# A minibinder against Chryseobacterium putative enoyl-CoA hydratase 1

The binder covered two patches on putative enoyl-CoA hydratase 1 from Chryseobacterium. In one, an acidic helix end led into a loop of glycine, proline and phenylalanine, beside a tryptophan and an isoleucine. In the other, loops presented a glutamine, a valine and a lysine.

Target sequence: MIIIHNFNEYKSFEGQIIGTSPWYLIDQNQINLFADATLDHQWIHTDKQRSEDEGPFGSTIAHGYLTLSLIPFLWKQIANVRNVKMEINYGIENFKFGQAVPVNSEVRLQATVRSVNDLKGTIKVIIEARLLIRNQVKPAYIGDVIFLYQFL

Starting binder: QESLREAQRRFLEAMRVVNAAREGAADEDDEDSRRELERAREIIRATAALLYNRMENDGGGRYSYWLSYILAQYPDFFTEEEREAYREVLRRQ

Predicted complex (target, then binder):
């Protein structure tokens, strides 16, 4: 875990991979809870037998949006930004889903600091989020997430 | 059935080969790697044809997700004529 105390420290990581989270297992229970929360019960996510019989993956798969929704959790395992008065999940840009994530896969976030800019006291940080899947070359996604900060 | 499960196994392995190559994990100058990639491409094409034939003969939509997935992930493995034929059978579901 990297600790970042201020703008200058954050800026010093610009253009670098800042870190990689631990592996996180996505199980069927979590997929089913996400299906319930989002009202997305498409059979490829929730129907084990049909997914095994009729689908391309030999199993159920996680929702793409479930894997995206893990970013705040995984990011906090990489970086601890301190002395913050305000922090906002501002946006997502240039985002494309890639490899499907079968149930019981392990994933981890690799984060690259693309830019850190001071916009008159509001710090805009763009992080490249690359979600890796254990034992697979193609990531689940690559995209940019945007955080806003105000330091104390 | 059993033949569809075998097609599924072959398809999964073919996907791994193609996806690794697309990520730069294959040595393009190695003859064995090129041969493996060509076989993987052929398996993916054959899988689409198998699913198409089943949809034409059986009239059910149970293969629609798999065929649609192939077209979305590997459009460059098919001619425009092949893609249009596959889209047409999907529309009839």
């Amino acid at each position: 875990m990297i600790i970042i105390h201020n703008f200058n420290e954050y800026k010093s990581f610009e253009g670098q991979i800042i870190g990689t989270s631990p592996w996180y297992l996505i199980d069927q229970n979590q997929i089913n809870l996400f299906a319930d929360a989002t009202l997305d019960h498409q059979w490829i996510h929730t129907d084990k037998q049909r997914s095994e019989d009729e689908g391309p993956f030999g199993s159920t798969i996680a929702h793409g949006y479930l894997t995206l929704s893990l970013i705040p959790f995984l990011w906090k395992q990489i970086a601890n930004v301190r002395n913050v008065k305000m922090e906002i999940n501002y946006g997502i840009e240039n985002f494309k889903f890639g490899q499907a994530v079968p149930v019981n896969s392990e994933v981890r976030l690799q984060a690259t600091v693309r830019s850190v800019n001071d916009l008159k006291g509001t710090i805009k940080v763009i992080i490249e989020a690359r979600l890796l899947i254990r034992n697979q070359v193609k990531p689940a996604y690559i995209g940019d997430v945007i955080f806003l900060y105000q330091f104390l | 059935q059993e033949s569809l499960r075998e097609a599924q196994r072959r398809f999964l392995e073919a996907m791994r080969v193609v996806n690794a190559a697309r990520e730069g994990a294959a040595d393009e100058d190695d003859e064995d790697s090129r041969r493996e990639l060509e076989r993987a491409r052929e398996i993916i094409r054959a899988t689409a044809a198998l699913l198409y034939n089943r949809m034409e003969n059986d009239g059910g939509g149970r293969y629609s997700y798999w065929l649609s997935y192939i077209l979305a992930q590997y459009p460059d493995f098919f001619t425009e004529e092949e893609r249009e034929a596959y889209r047409e059978v999907l529309r009839r579901q």

All structures were modeled, and every outcome is a prediction drawn from them, not a measurement.

At the start, helix 1 of the 93-residue binder spanned both patches, while Y65, W66 and Y69 of helix 3 gathered around target P56. Each trial altered the best design so far, called the baseline.

## 1. E23H

E23H, in helix 1, ranked higher and became the baseline. The glutamate had rested against target V137 and K138 without forming a salt bridge. Histidine kept only the K138 contact, and binder A20 slipped away from target V137, so the contacts did not explain the gain.

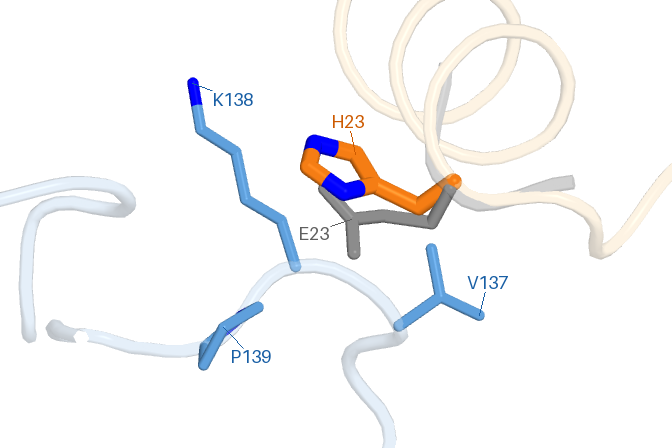
E23H near target V137, K138 and P139, with the old side chain gray, the new one orange and target residues blue. In every panel, a dashed line is a polar contact in that particular model; the text follows the consensus of the predictions, so the two can differ.

## 2. F11Y and Y65E

Together, F11Y and Y65E ranked far lower than the baseline. Binder F11 had touched target P56, and Y65 had covered target W43, I44 and P56. The variant could not be placed reliably. A carboxylate probably suited that nonpolar surface poorly, although F11Y may have contributed.

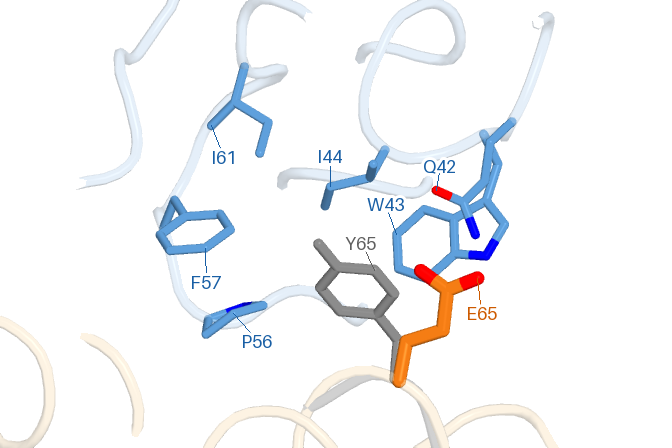
Y65E laid onto the baseline pose, near target W43, I44, P56 and F57.

## 3. S33E

S33E, in helix 2, was predicted to be very harmful. The serine had made no lasting contact with the target, yet the variant's position became uncertain. The contacts offered no explanation.

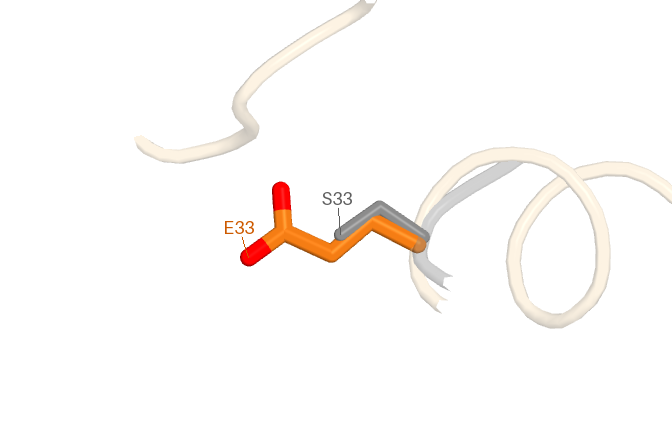
S33E laid onto the baseline pose, with no target residue close enough to draw.

## 4. F11Y and R62I

Pairing F11Y with R62I sent the design far lower in rank. Binder F11 had met target P56, while the loop residue R62 had lain along target E54 and formed a salt bridge with it. No dependable arrangement emerged for the variant. Isoleucine cannot make that bridge, a plausible cause, but F11Y was present here and in trial 2 and remained suspect too.

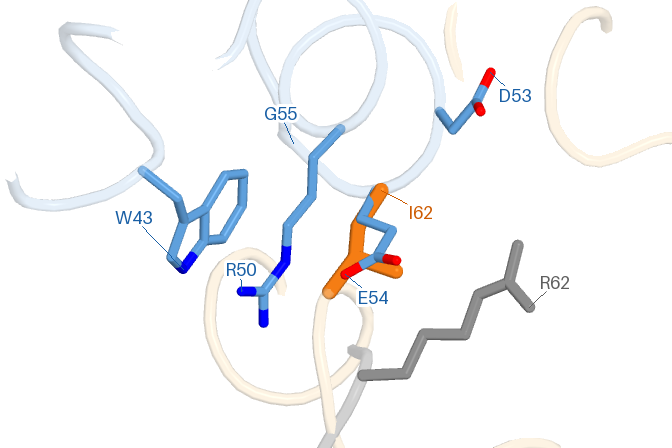
R62I superimposed on the baseline pose, beside target D53, E54 and G55.

## 5. Q8R and D30E

Q8R with D30E ranked about level with the baseline, and neither was kept. In helix 1, Q8 had hydrogen-bonded to the backbone of target E52 and G55 and touched G58. Arginine kept those bonds, reached the backbone of target D53 and leaned on P56 instead of G58. Binder R5 lost its bond to the backbone of target E52, perhaps offsetting the gain. Binder position 30, in a loop, stayed off the interface.

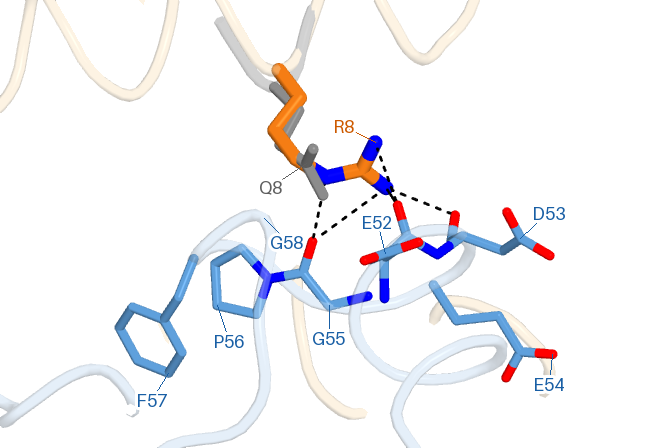
Q8R beside target E52, D53, G55, P56 and G58.

## 6. Q8R and F78V

The combination of Q8R and F78V was predicted to be helpful, and both entered the baseline. Binder R8 again bonded to the backbone of target E52, D53 and G55 and touched P56, while binder R5 again lost its backbone bond. Arginine's hydrogen-bond donors are a natural match for exposed carbonyls at a helix end.

Even so, those contacts had brought no net gain in trial 5. The difference lay in having F78V rather than D30E, and neither loop position steadily touched the target, so its cause was unclear.

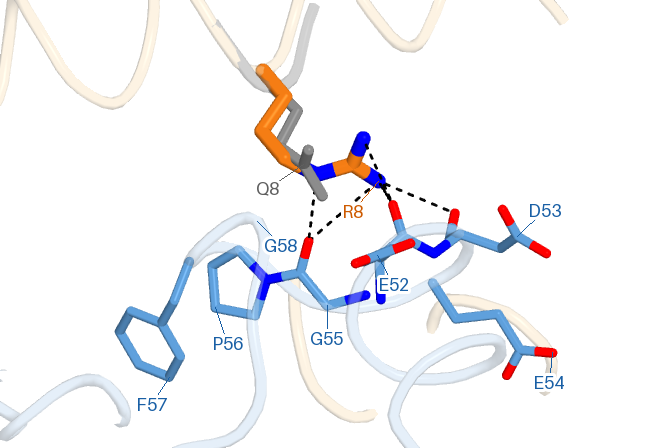
Q8R against the target stretch from E52 to G58.

## 7. D32E

D32E was predicted to be harmless but no improvement, and it was not carried forward. Neither side chain engaged the target from this helix 2 position, and a slightly longer residue of the same charge probably altered little.

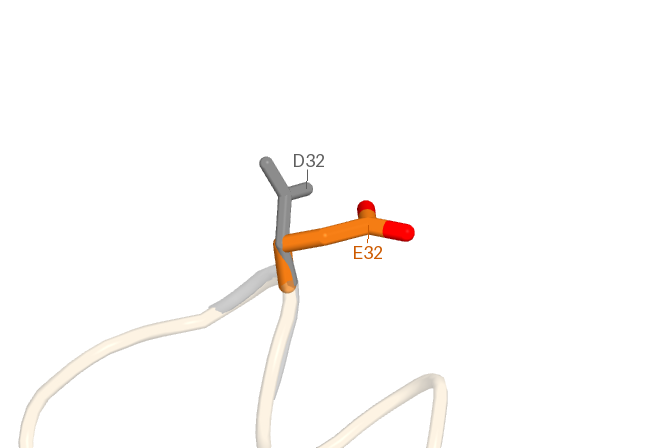
D32E, with no target residue near enough to show.

## 8. I44V, Y52L and W66F

The binder carrying I44V, Y52L and W66F ranked far lower. Of the original residues, only W66 had steady contacts, with target G55 and P56, and the variant's placement was unreliable. Shrinking binder I44 and Y52 in helix 2 might have disturbed the fold, but the trial could not separate the changes.

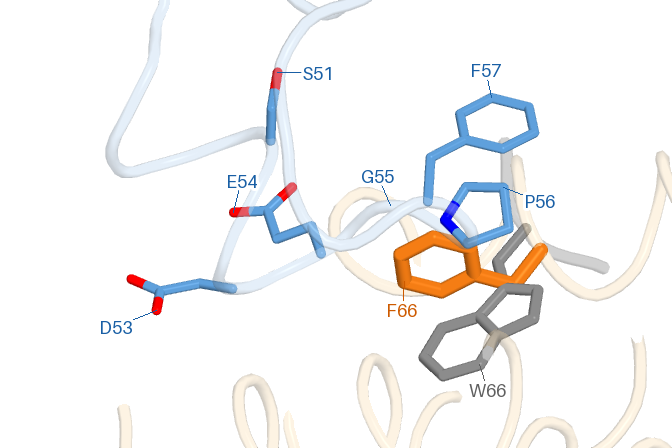
W66F laid onto the baseline pose, near target G55, P56 and F57.

## 9. L12K and N19L

L12K and N19L, both in helix 1, were jointly predicted to be very harmful. L12 had nestled against target F57, while N19 had hydrogen-bonded to target Q99 and touched K138. The new contacts could not be modeled with confidence. Either a charge beside the aromatic ring or the loss of the hydrogen-bonding amide could have been responsible.

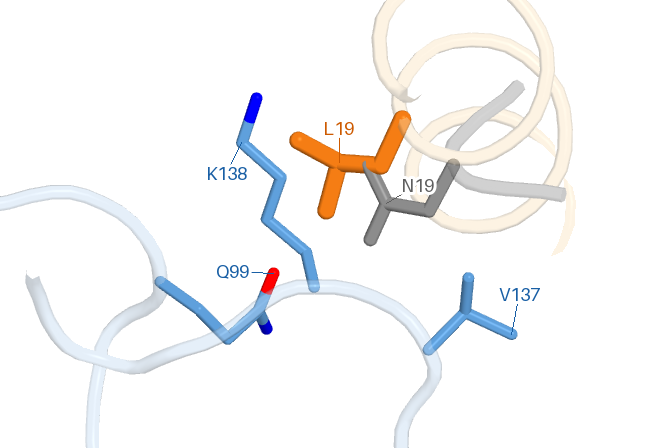
N19L with target Q99, V137 and K138.

## 10. R62A and Y65V

A far lower rank followed R62A and Y65V. Binder R62 had paired with target E54, and Y65 had spread across target W43, I44, P56 and F57. The variant found no trustworthy position. Alanine has no charge and valine lacks the ring's reach, so either change may have removed an anchor.

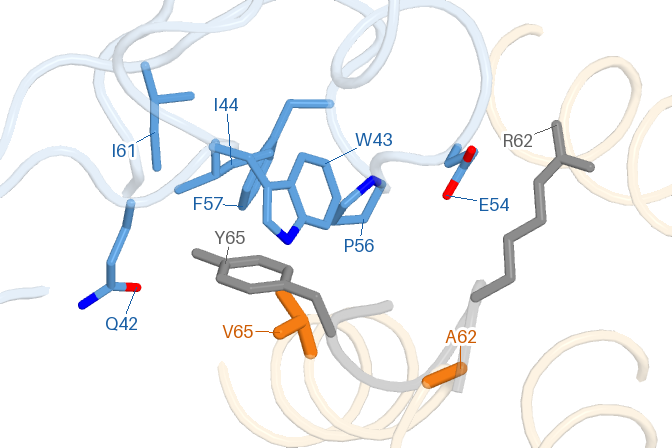
Y65V and R62A near target W43, I44, E54, P56 and F57.

## 11. G61L, W66F and E84A

With G61L, W66F and E84A, the design ranked lower and was set aside. Binder F66 preserved tryptophan's contacts with target G55 and P56, and position 84 in helix 4 stayed off the interface. The new L61 grazed target E54, but binder R62 lost its salt bridge to that residue and binder Y63 no longer touched it. Binder F11 also left target P56. Replacing a flexible glycine may have distorted the loop, although that change was not tested alone.

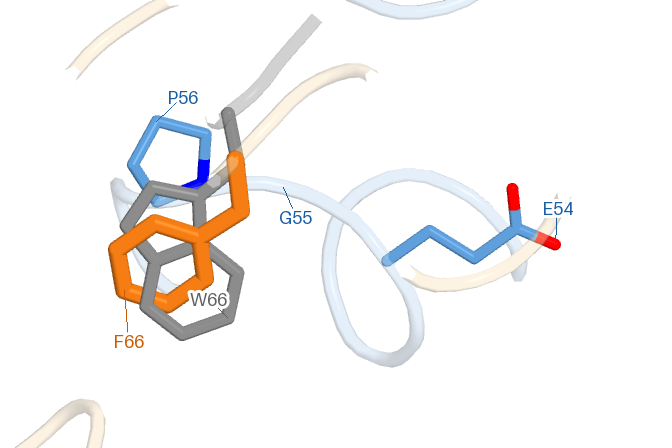
W66F next to target E54, G55 and P56.

## 12. R8K, F11S and N19E

R8K, F11S and N19E together ranked far lower. Lysine kept the bond to the backbone of target E52 but lost arginine's contacts with D53, G55 and P56. Serine gave up phenylalanine's contact with target P56. Glutamate exchanged the hydrogen bond to target Q99 for a salt bridge with K138, and binder H23 gained contact with target V137. The losses apparently outweighed these additions.

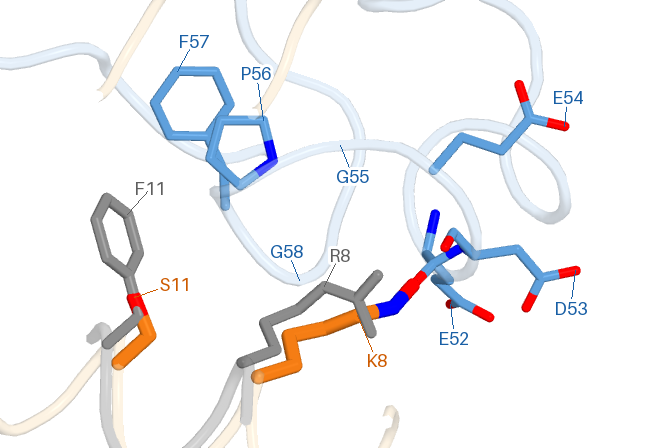
R8K and F11S beside target E52, D53, G55 and P56.

## 13. R8P and H23Y

The prediction for R8P with H23Y was strongly harmful. Binder R8 had bonded to the target's helix end and H23 had touched target K138, but the variant could not be positioned with any certainty. Proline cannot donate those hydrogen bonds and tends to break helices, making it the likelier, though unproven, cause.

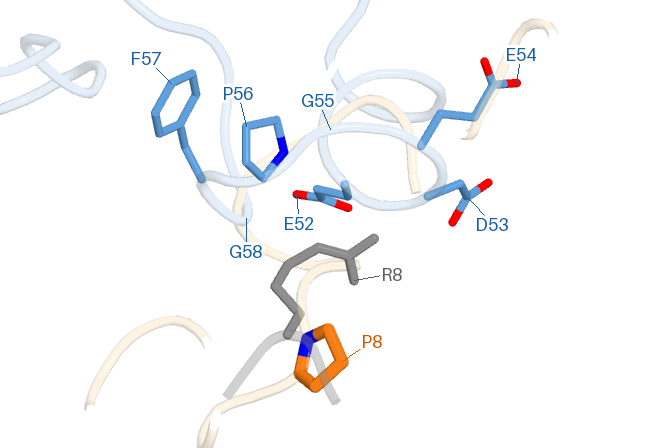
R8P superimposed on the baseline pose, near target E52, D53, G55 and P56.

## 14. L4V, A20I and W66F

L4V, A20I and W66F ranked higher together and joined the baseline. Binder A20 had only brushed target V137, whereas isoleucine settled against it. Binder position 4 still just grazed target D53, and F66 held the contacts with target G55 and P56, although binder F11 lost its own with P56. The fuller nonpolar contact at position 20 was a plausible source of the gain, but no variant isolated it.

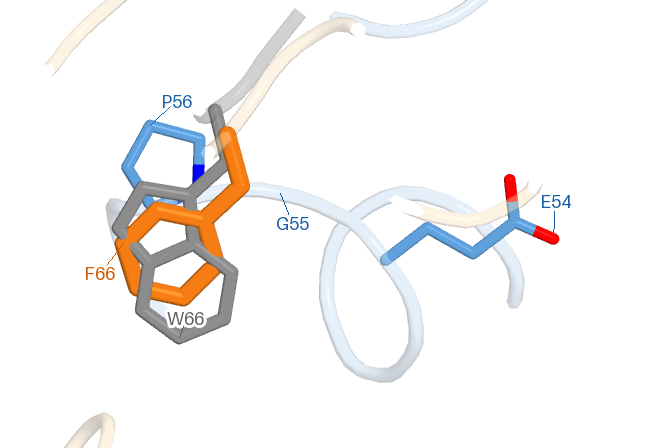
W66F alongside target E54, G55 and P56.

## 15. R62K and Y65R

R62K plus Y65R ranked far lower, leaving the baseline unchanged. Binder R62 had bridged to target E54, and Y65 had lain over target W43, I44 and P56. The variant gave no reliable complex. Lysine retained the positive charge, so replacing the aromatic ring seemed the more damaging change, though lysine's shorter reach could also have mattered.

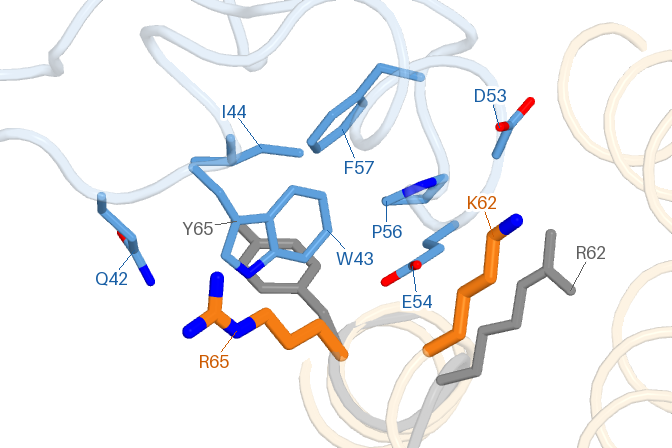
Y65R and R62K laid onto the baseline pose, near target W43, I44, E54 and P56.

## The final design

The best design came from trial 14 and carried L4V, Q8R, A20I, E23H, W66F and F78V. It ranked far higher than the start, with a confidently predicted interface.

Final sequence: QESVREARRRFLEAMRVVNIARHGAADEDDEDSRRELERAREIIRATAALLYNRMENDGGGRYSYFLSYILAQYPDFVTEEEREAYREVLRRQ

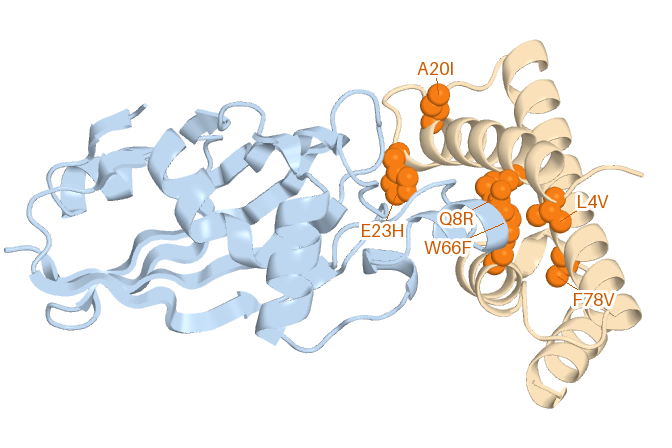
The final complex, with the target pale blue, the binder pale orange and side chains that differ from the start as orange spheres.

## What this target wants from a binder

The predictions favored aromatic cover for the nonpolar surface around target P56. Binder Y65 met target W43, I44 and P56, F66 met target G55 and P56, and Y69 met target P56 and F57, with binder L12 also against F57.

At the acidic helix end, they favored arginines: binder R5 and R62 for salt bridges to target D53 and E54, and binder R8 for backbone hydrogen bonds. On the other patch, the favored design placed an amide (N19) by target Q99, a branched nonpolar side chain (I20) on target V137 and a histidine (H23) on target K138. E23H was the only gain shown by a single change.

The predictions argued against charged or small residues at binder position 65, lysine at 12, lysine or proline at 8, and replacing F11, N19, G61 or R62, although all that evidence came from combined changes. They also disfavored S33E on its own, so a position without target contacts was not necessarily safe to change.